# A minibinder against a Bullifex MBL fold metallo-hydrolase

A loop phenylalanine is the landmark of this site on an MBL fold metallo-hydrolase from Bullifex. Around its ring lie other aromatic side chains, histidines and several charged residues. The starting design, a 75-residue minibinder, faced this surface with its second and third helices and the loop between them.

Target sequence: MIITPLSVGAFQTNCYIVQDDNSTFLIDAPAPGEVIINKLKQNKLIPDLLILTHGHFDHVLGIKELKKEFPNLKIAISAQDSKYLSDDGERITRDIAFFNEDLFYNKMVSYLPVDKADIILKEGDVIKGLTVIETPGHTPGSICLLSDSERVLFSGDTLFQSSIGRTDFYNSNYSDMVSSLNKLKSLDDDIIVLPGHGPSTKIGFEKKNNPYL

Starting binder: MEVPPKNEEEAKEELRKILKEEFGASDEEAEEFIEKYFKVAMDLAYRMGMSEEQSFLAALNLILEIFEEKLKEYR

Here is the predicted structure of the unmutated complex.
Amino acid sequence: MIITPLSVGAFQTNCYIVQDDNSTFLIDAPAPGEVIINKLKQNKLIPDLLILTHGHFDHVLGIKELKKEFPNLKIAISAQDSKYLSDDGERITRDIAFFNEDLFYNKMVSYLPVDKADIILKEGDVIKGLTVIETPGHTPGSICLLSDSERVLFSGDTLFQSSIGRTDFYNSNYSDMVSSLNKLKSLDDDIIVLPGHGPSTKIGFEKKNNPYL
Amino acid sequence: MEVPPKNEEEAKEELRKILKEEFGASDEEAEEFIEKYFKVAMDLAYRMGMSEEQSFLAALNLILEIFEEKLKEYR
């Protein structure tokens, strides 16, 4: 398994190009999607699946561009966050932009609408050799993706190096985040964490050093 | 940039450098743009759920994108 990280866009959202022996797939799709497309083309890769860790717009706004370039790309997300990929998701994105009416609104709207999910994920599902762990808190449908064989966890916006995803805004839930972090504390110390923002880390390092664990 | 800014002052100083050196802004233009947009960009990053440290880099990037777009409008 080859994992190529990209930090994309103004929010420096991490996405991951993952190659196994049989396929190429993506984890998260920040805008501008052309950055991801250019990297895929440089490596002569064609992705068949996009797995979304959660539905916040900084992780999904590259979908429109990616689907235009790769029309057969399938999209997977949790049931609880699938609404971010519907008309309601577009409305939620616009409601966030309302507070910054002129600053970023027109740019964000240019990436909409995004495609609906083809695949709905739940706890314990296995997709591309990754086990789905439901980790609500940052969003209701936040997930992590565990490769036990590769000793990696794609944590989305649940666990960061020395931090966690925020739970003090719309649709977040701190009590759920605490429960979800307890699930992650049960993982082996040597597992590498590949987060939605910022640098990679390890479960063992975060157990020792993260003020929220 | 080599090291992300760790506080508001570092983020603003890096913004001043980039706006002046890469985009040709005057001192007055750079300060006016930072004053108008920096807090709004920080608030947007906060609403996206970013940590404080992540927010400084995001605000820097957001402001540079807007400045670049406004320069295209005047060309």

All structures were modelled, and every effect on binding described here came from calculation rather than experiment. Each variant was compared with the parent, the best design up to that point.

## Helix 3 and the connecting loop

The first swap, L62S, replaced a helix 3 leucine that lay against the target's Ala10, Phe11 and Phe104. Predicted binding was reduced. The variant could not be placed reliably on the target, probably because a small, polar serine leaves this hydrophobic patch unfilled.

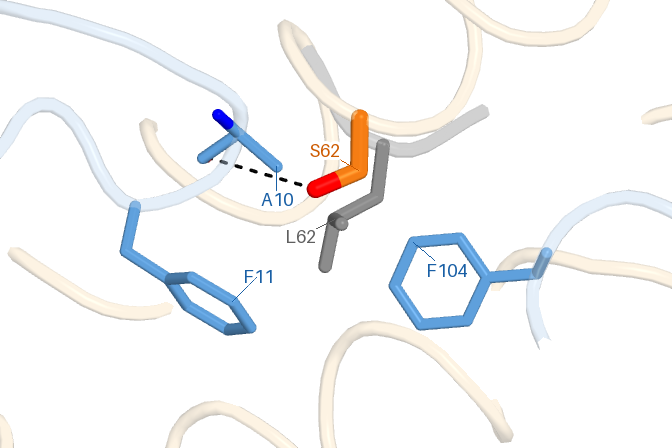
The L62S swap near Ala10, Phe11 and Phe104, with the old side chain in gray, the new one in orange and target residues in blue. These views use one predicted model apiece and draw its polar contacts as dashes; the text follows the consensus of the predictions, so the two can differ.

Earlier in the same helix, Gln54 rested on the target's His197. Q54V gave a predicted loss, and its binding mode was uncertain. Valine is shorter, lacks the amide and suits helices less well, any of which might have mattered.

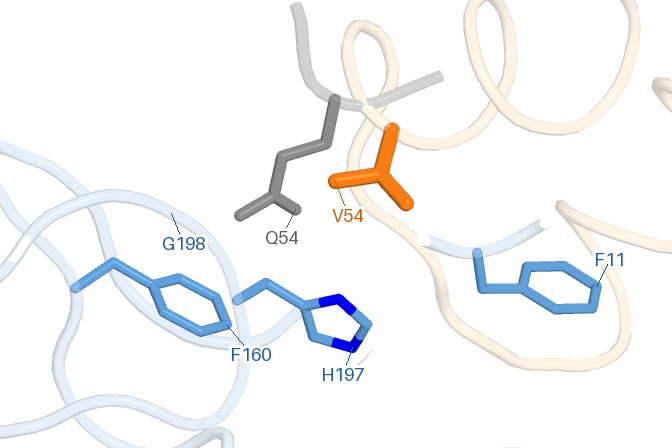
Q54V with the target's Phe11, Phe160 and His197.

M50Y changed the loop methionine, which touched the target's Phe11 and made a backbone hydrogen bond to Arg166. The calculation disfavored it. No dependable arrangement of the complex emerged, but a rigid phenol ring may be too bulky for this space.

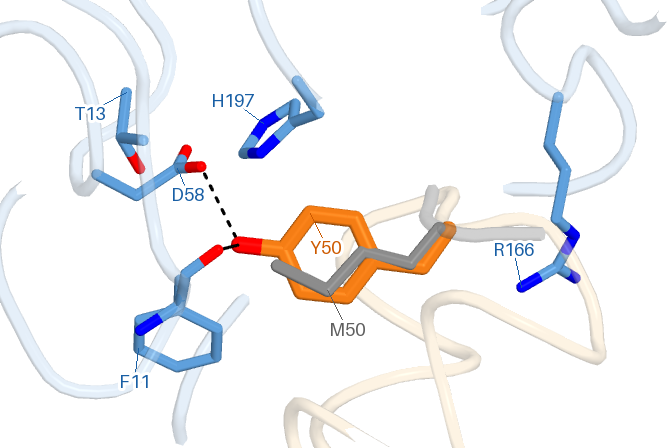
M50Y among the target's Phe11, Asp58, Arg166 and His197.

## Along the target's Phe99 to Lys107 stretch

On helix 2, Y37W enlarged an aromatic residue that leaned on the target's Leu103. Predicted binding was essentially unchanged. The tryptophan met Phe104 instead, apparently trading one hydrophobic contact for another, and Tyr37 stayed.

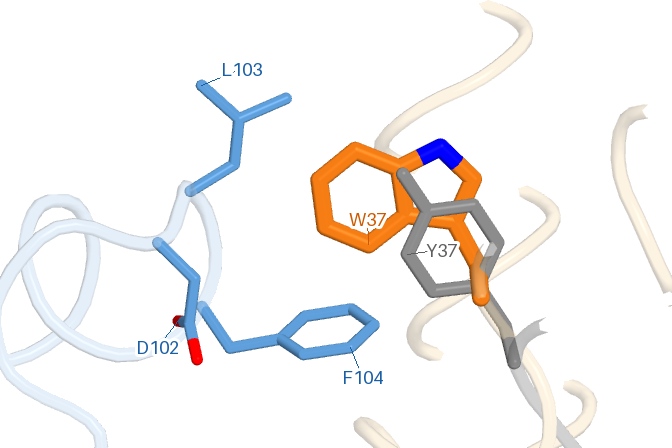
Y37W beside the target's Leu103 and Phe104.

V40Q, a turn further along, replaced a valine that only grazed the target's Asn100. Predicted affinity was higher, and this variant became the parent. Gln40 lay against Phe99 and Asn100 and hydrogen-bonded to the Asn100 backbone. Elsewhere, binder Tyr37 gained contact with Phe99, and binder Lys70 formed a salt bridge with Glu101. A longer side chain with a polar tip probably let the helix engage a loop that valine could hardly reach.

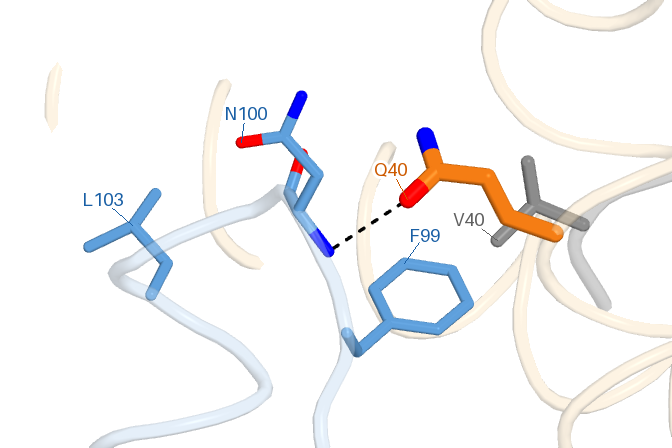
V40Q with the target's Phe99, Asn100 and Leu103.

The next variant combined R47Y on helix 2 with K70S on helix 3. Arg47 had hydrogen-bonded to the backbone of the target's Ile96 and Phe98, and Lys70 had paired with Glu101. The result was a predicted loss. Tyr47 contacted Phe98 without those hydrogen bonds, while Ser70 merely brushed Leu103. Binder Tyr37 also lost Phe99, and Gln40 lost its packing against Asn100. Giving up the polar links was a plausible cost, though the two swaps could not be judged separately.

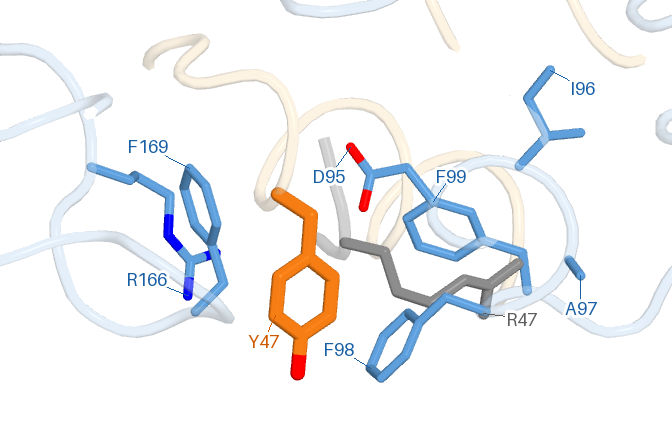
R47Y near the target's Ile96, Phe98 and Phe99.

E69D shortened a helix 3 glutamate that, in this parent, was only marginally in contact with the target's Leu103 and Lys107. Predicted affinity was lower. Asp69 did form a salt bridge with Lys107, but binder Tyr37 and Gln40 both lost Phe99, and Tyr37 lost a hydrogen bond to Glu101. The new charge pair seems not to have made up for the losses on helix 2.

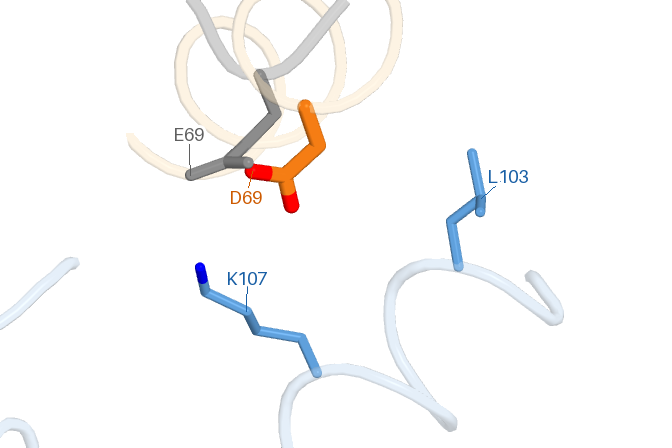
E69D opposite the target's Leu103 and Lys107.

## Around the target's Arg166

M50I put a β-branched side chain in place of the loop methionine, with its Phe11 contact and backbone bond to the target's Arg166. Predicted binding was reduced. Ile50 kept that bond but touched His197 instead of Phe11. Binder Gln54 gained packing and a hydrogen bond at His197, and Leu57 met Gln12, while Tyr37 lost Phe99. Branching next to the backbone may fit this loop poorly, although the contacts gave no clear explanation.

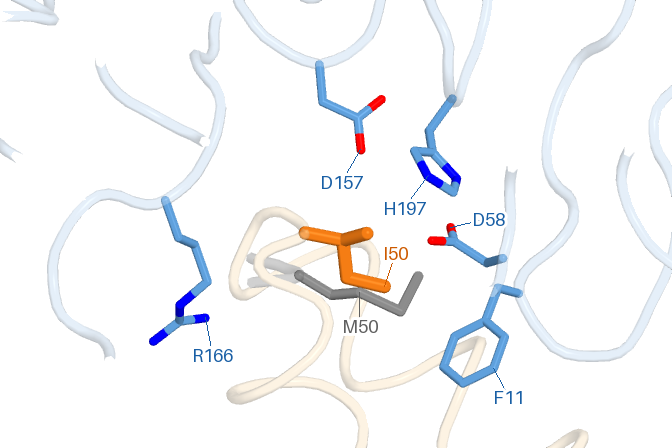
M50I with the target's Phe11, Arg166 and His197.

On helix 2, Tyr46 lay along the target's Arg166 and hydrogen-bonded to the Asp168 backbone. Y46H was disfavored by the calculation, and the model's placement of the binder was unreliable. Histidine may have been too short to keep the hydrogen bond while offering arginine little in return.

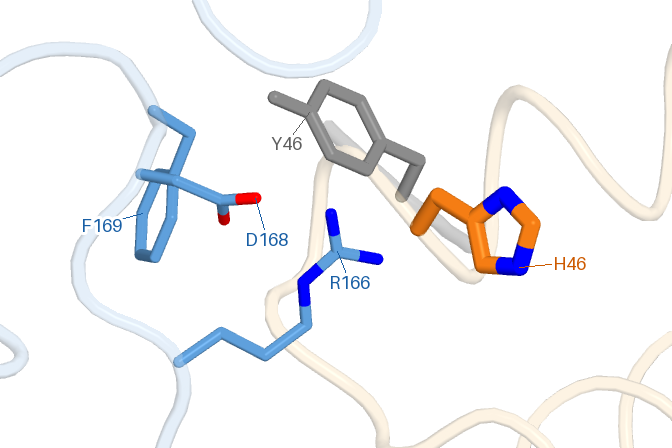
Y46H near the target's Arg166, Asp168 and Phe169.

M50Q and Q54E were made together. Met50 had its contacts with the target's Phe11 and Arg166, while Gln54 by now only skimmed Phe160 and His197. The predicted loss was large. No trustworthy binding mode was found. Putting a polar group by Phe11 and a negative charge by Phe160 may have been costly, but neither swap was tested alone.

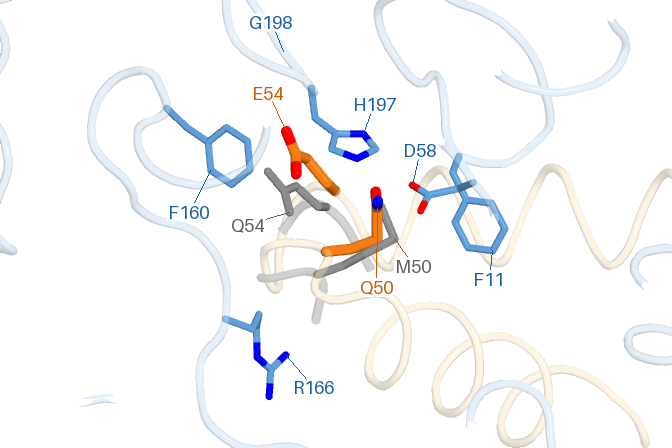
M50Q and Q54E with the target's Phe11, Phe160, Arg166 and His197.

S51T added a methyl group to a loop serine that had little contact with the target's Arg166. It brought a predicted gain and was carried forward. Thr51 sat against Arg166, binder Tyr46 gained a hydrogen bond to that arginine, and binder Gln54 settled onto His197. The extra carbon probably filled a small gap while preserving the hydroxyl.

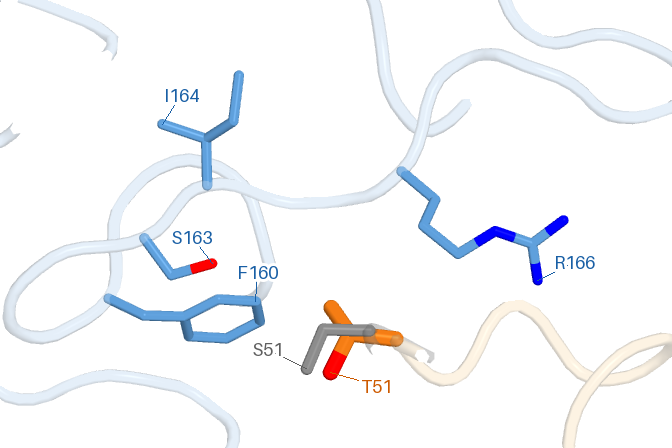
S51T beside the target's Phe160, Ser163 and Arg166.

## The pocket between the target's Phe11 and Phe57

Met48 on helix 2 reached the target's Phe11, Phe57, Asp58 and Met108. With M48H, predicted affinity was lower. His48 retained only Phe11 and Asp58. Binder Met50 also lost its backbone bond to Arg166, and Ile66 lost Phe104. A flat, polar ring was probably a poor match for this largely hydrophobic pocket.

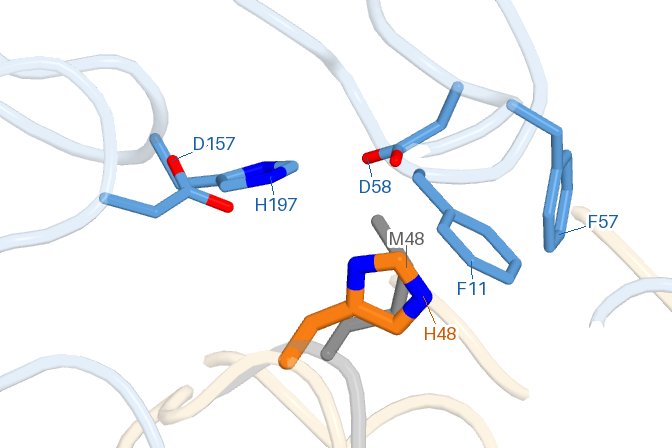
M48H near the target's Phe11, Phe57 and Asp58, with the old binder laid onto the new pose.

M48L exchanged the same methionine, with the same contacts, for leucine. Predicted binding was improved, making this the new parent. Leu48 kept Phe11, Phe57 and Asp58, gave up Met108, and added Ile96 and His56, including a backbone hydrogen bond to the latter. Binder Arg47 gained packing and a hydrogen bond at Ile96. Binder Tyr46 picked up Phe169 but lost its hydrogen bonds to Arg166, and Met50 lost a contact with His197. Leucine's compact, nonpolar shape likely fitted the pocket more closely.

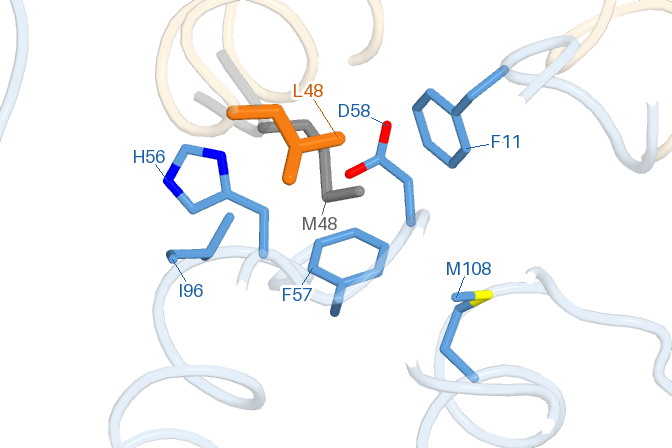
M48L among the target's Phe11, His56, Phe57, Asp58 and Ile96.

## The flanks of the target's Phe11

One variant paired Y46D with L62I. Tyr46 had contacted the target's Arg166, Phe169 and the Asp168 backbone, and Leu62 had covered Ala10, Phe11 and Phe104. The calculation favored the pair, and both swaps were kept. Asp46 made a salt bridge and a backbone hydrogen bond with Arg166. Ile62 held Phe11 and Phe104 and exchanged Ala10 for Phe99. Contact with Phe104 was gained by binder Glu65 and lost by Leu44. The charge pairing, which a neutral histidine could not have offered, may have helped, as may the repacking; their contributions were not separated.

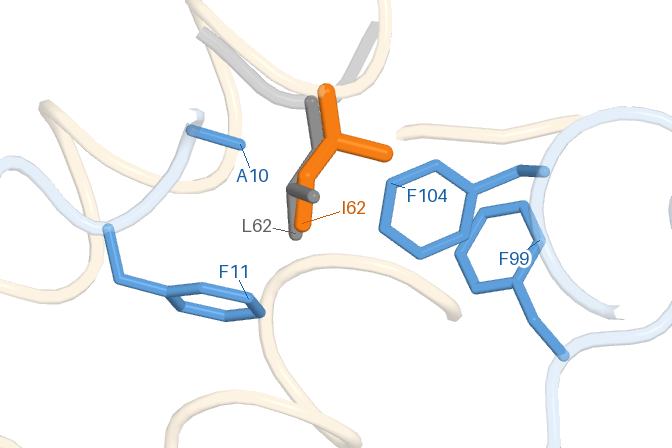
L62I with the target's Ala10, Phe11, Phe99 and Phe104.

Asn61 on helix 3 touched the target's Ala10 and hydrogen-bonded to its backbone. N61H left predicted affinity about level, so the parent was retained. His61 contacted Ala10 and Gln12, and the added surface perhaps offset the missing hydrogen bond.

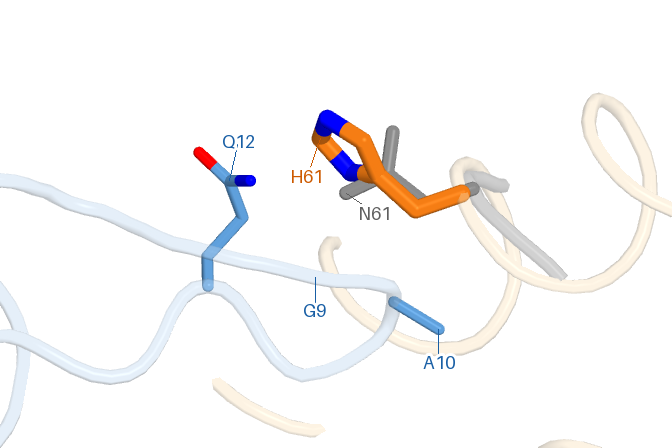
N61H next to the target's Gly9, Ala10 and Gln12.

M50L replaced the loop methionine, still against the target's Phe11 and bonded through its backbone to Arg166. Predicted binding hardly changed, and Met50 stayed. Leu50 kept the backbone bond without the Phe11 contact, suggesting that this contact was dispensable. Unlike isoleucine, leucine is unbranched at the β-carbon, which may explain why it was tolerated.

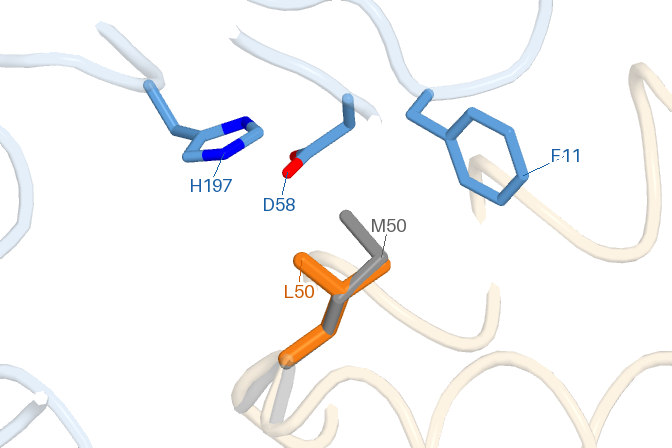
M50L with the target's Phe11, Asp58 and His197.

## What the target asks of a binder

The best design carried V40Q, Y46D, M48L, S51T and L62I. Its predicted binding was far better than that of the starting design, and its interface was modelled with confidence.

Final binder: MEVPPKNEEEAKEELRKILKEEFGASDEEAEEFIEKYFKQAMDLADRLGMTEEQSFLAALNIILEIFEEKLKEYR

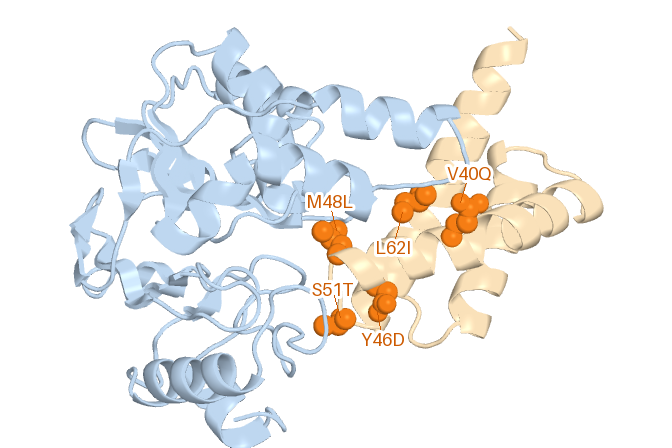
The final complex, with the target in pale blue, the binder in pale orange and side chains that differ from the start as orange spheres.

The predictions favored an aliphatic core around the target's Phe11, built from binder Leu44, Leu48, Met50, Ala58 and Ile62. Position 48 did best with leucine, position 50 accepted methionine or leucine, and position 62 appeared to need a sizeable hydrophobic side chain.

Around that core, they favored polar side chains that reach the target's loops: Gln40 and Arg47 for the backbone from Ile96 to Asn100, and Asp46 for Arg166, although Asp46 was only tested alongside Ile62. Threonine was preferred to serine at binder position 51, ending up against the target's Phe160. Binder Gln54 by His197 and Lys70 by Glu101 appeared worth keeping, while positions 37 and 61 each tolerated an alternative.

The calculation argued against serine at binder position 62, histidine at 46 or 48, tyrosine or isoleucine at 50, valine at 54, and the pairs R47Y with K70S and, especially, M50Q with Q54E. It also disfavored aspartate at 69, where a new salt bridge came with lost contacts on the target's Phe99.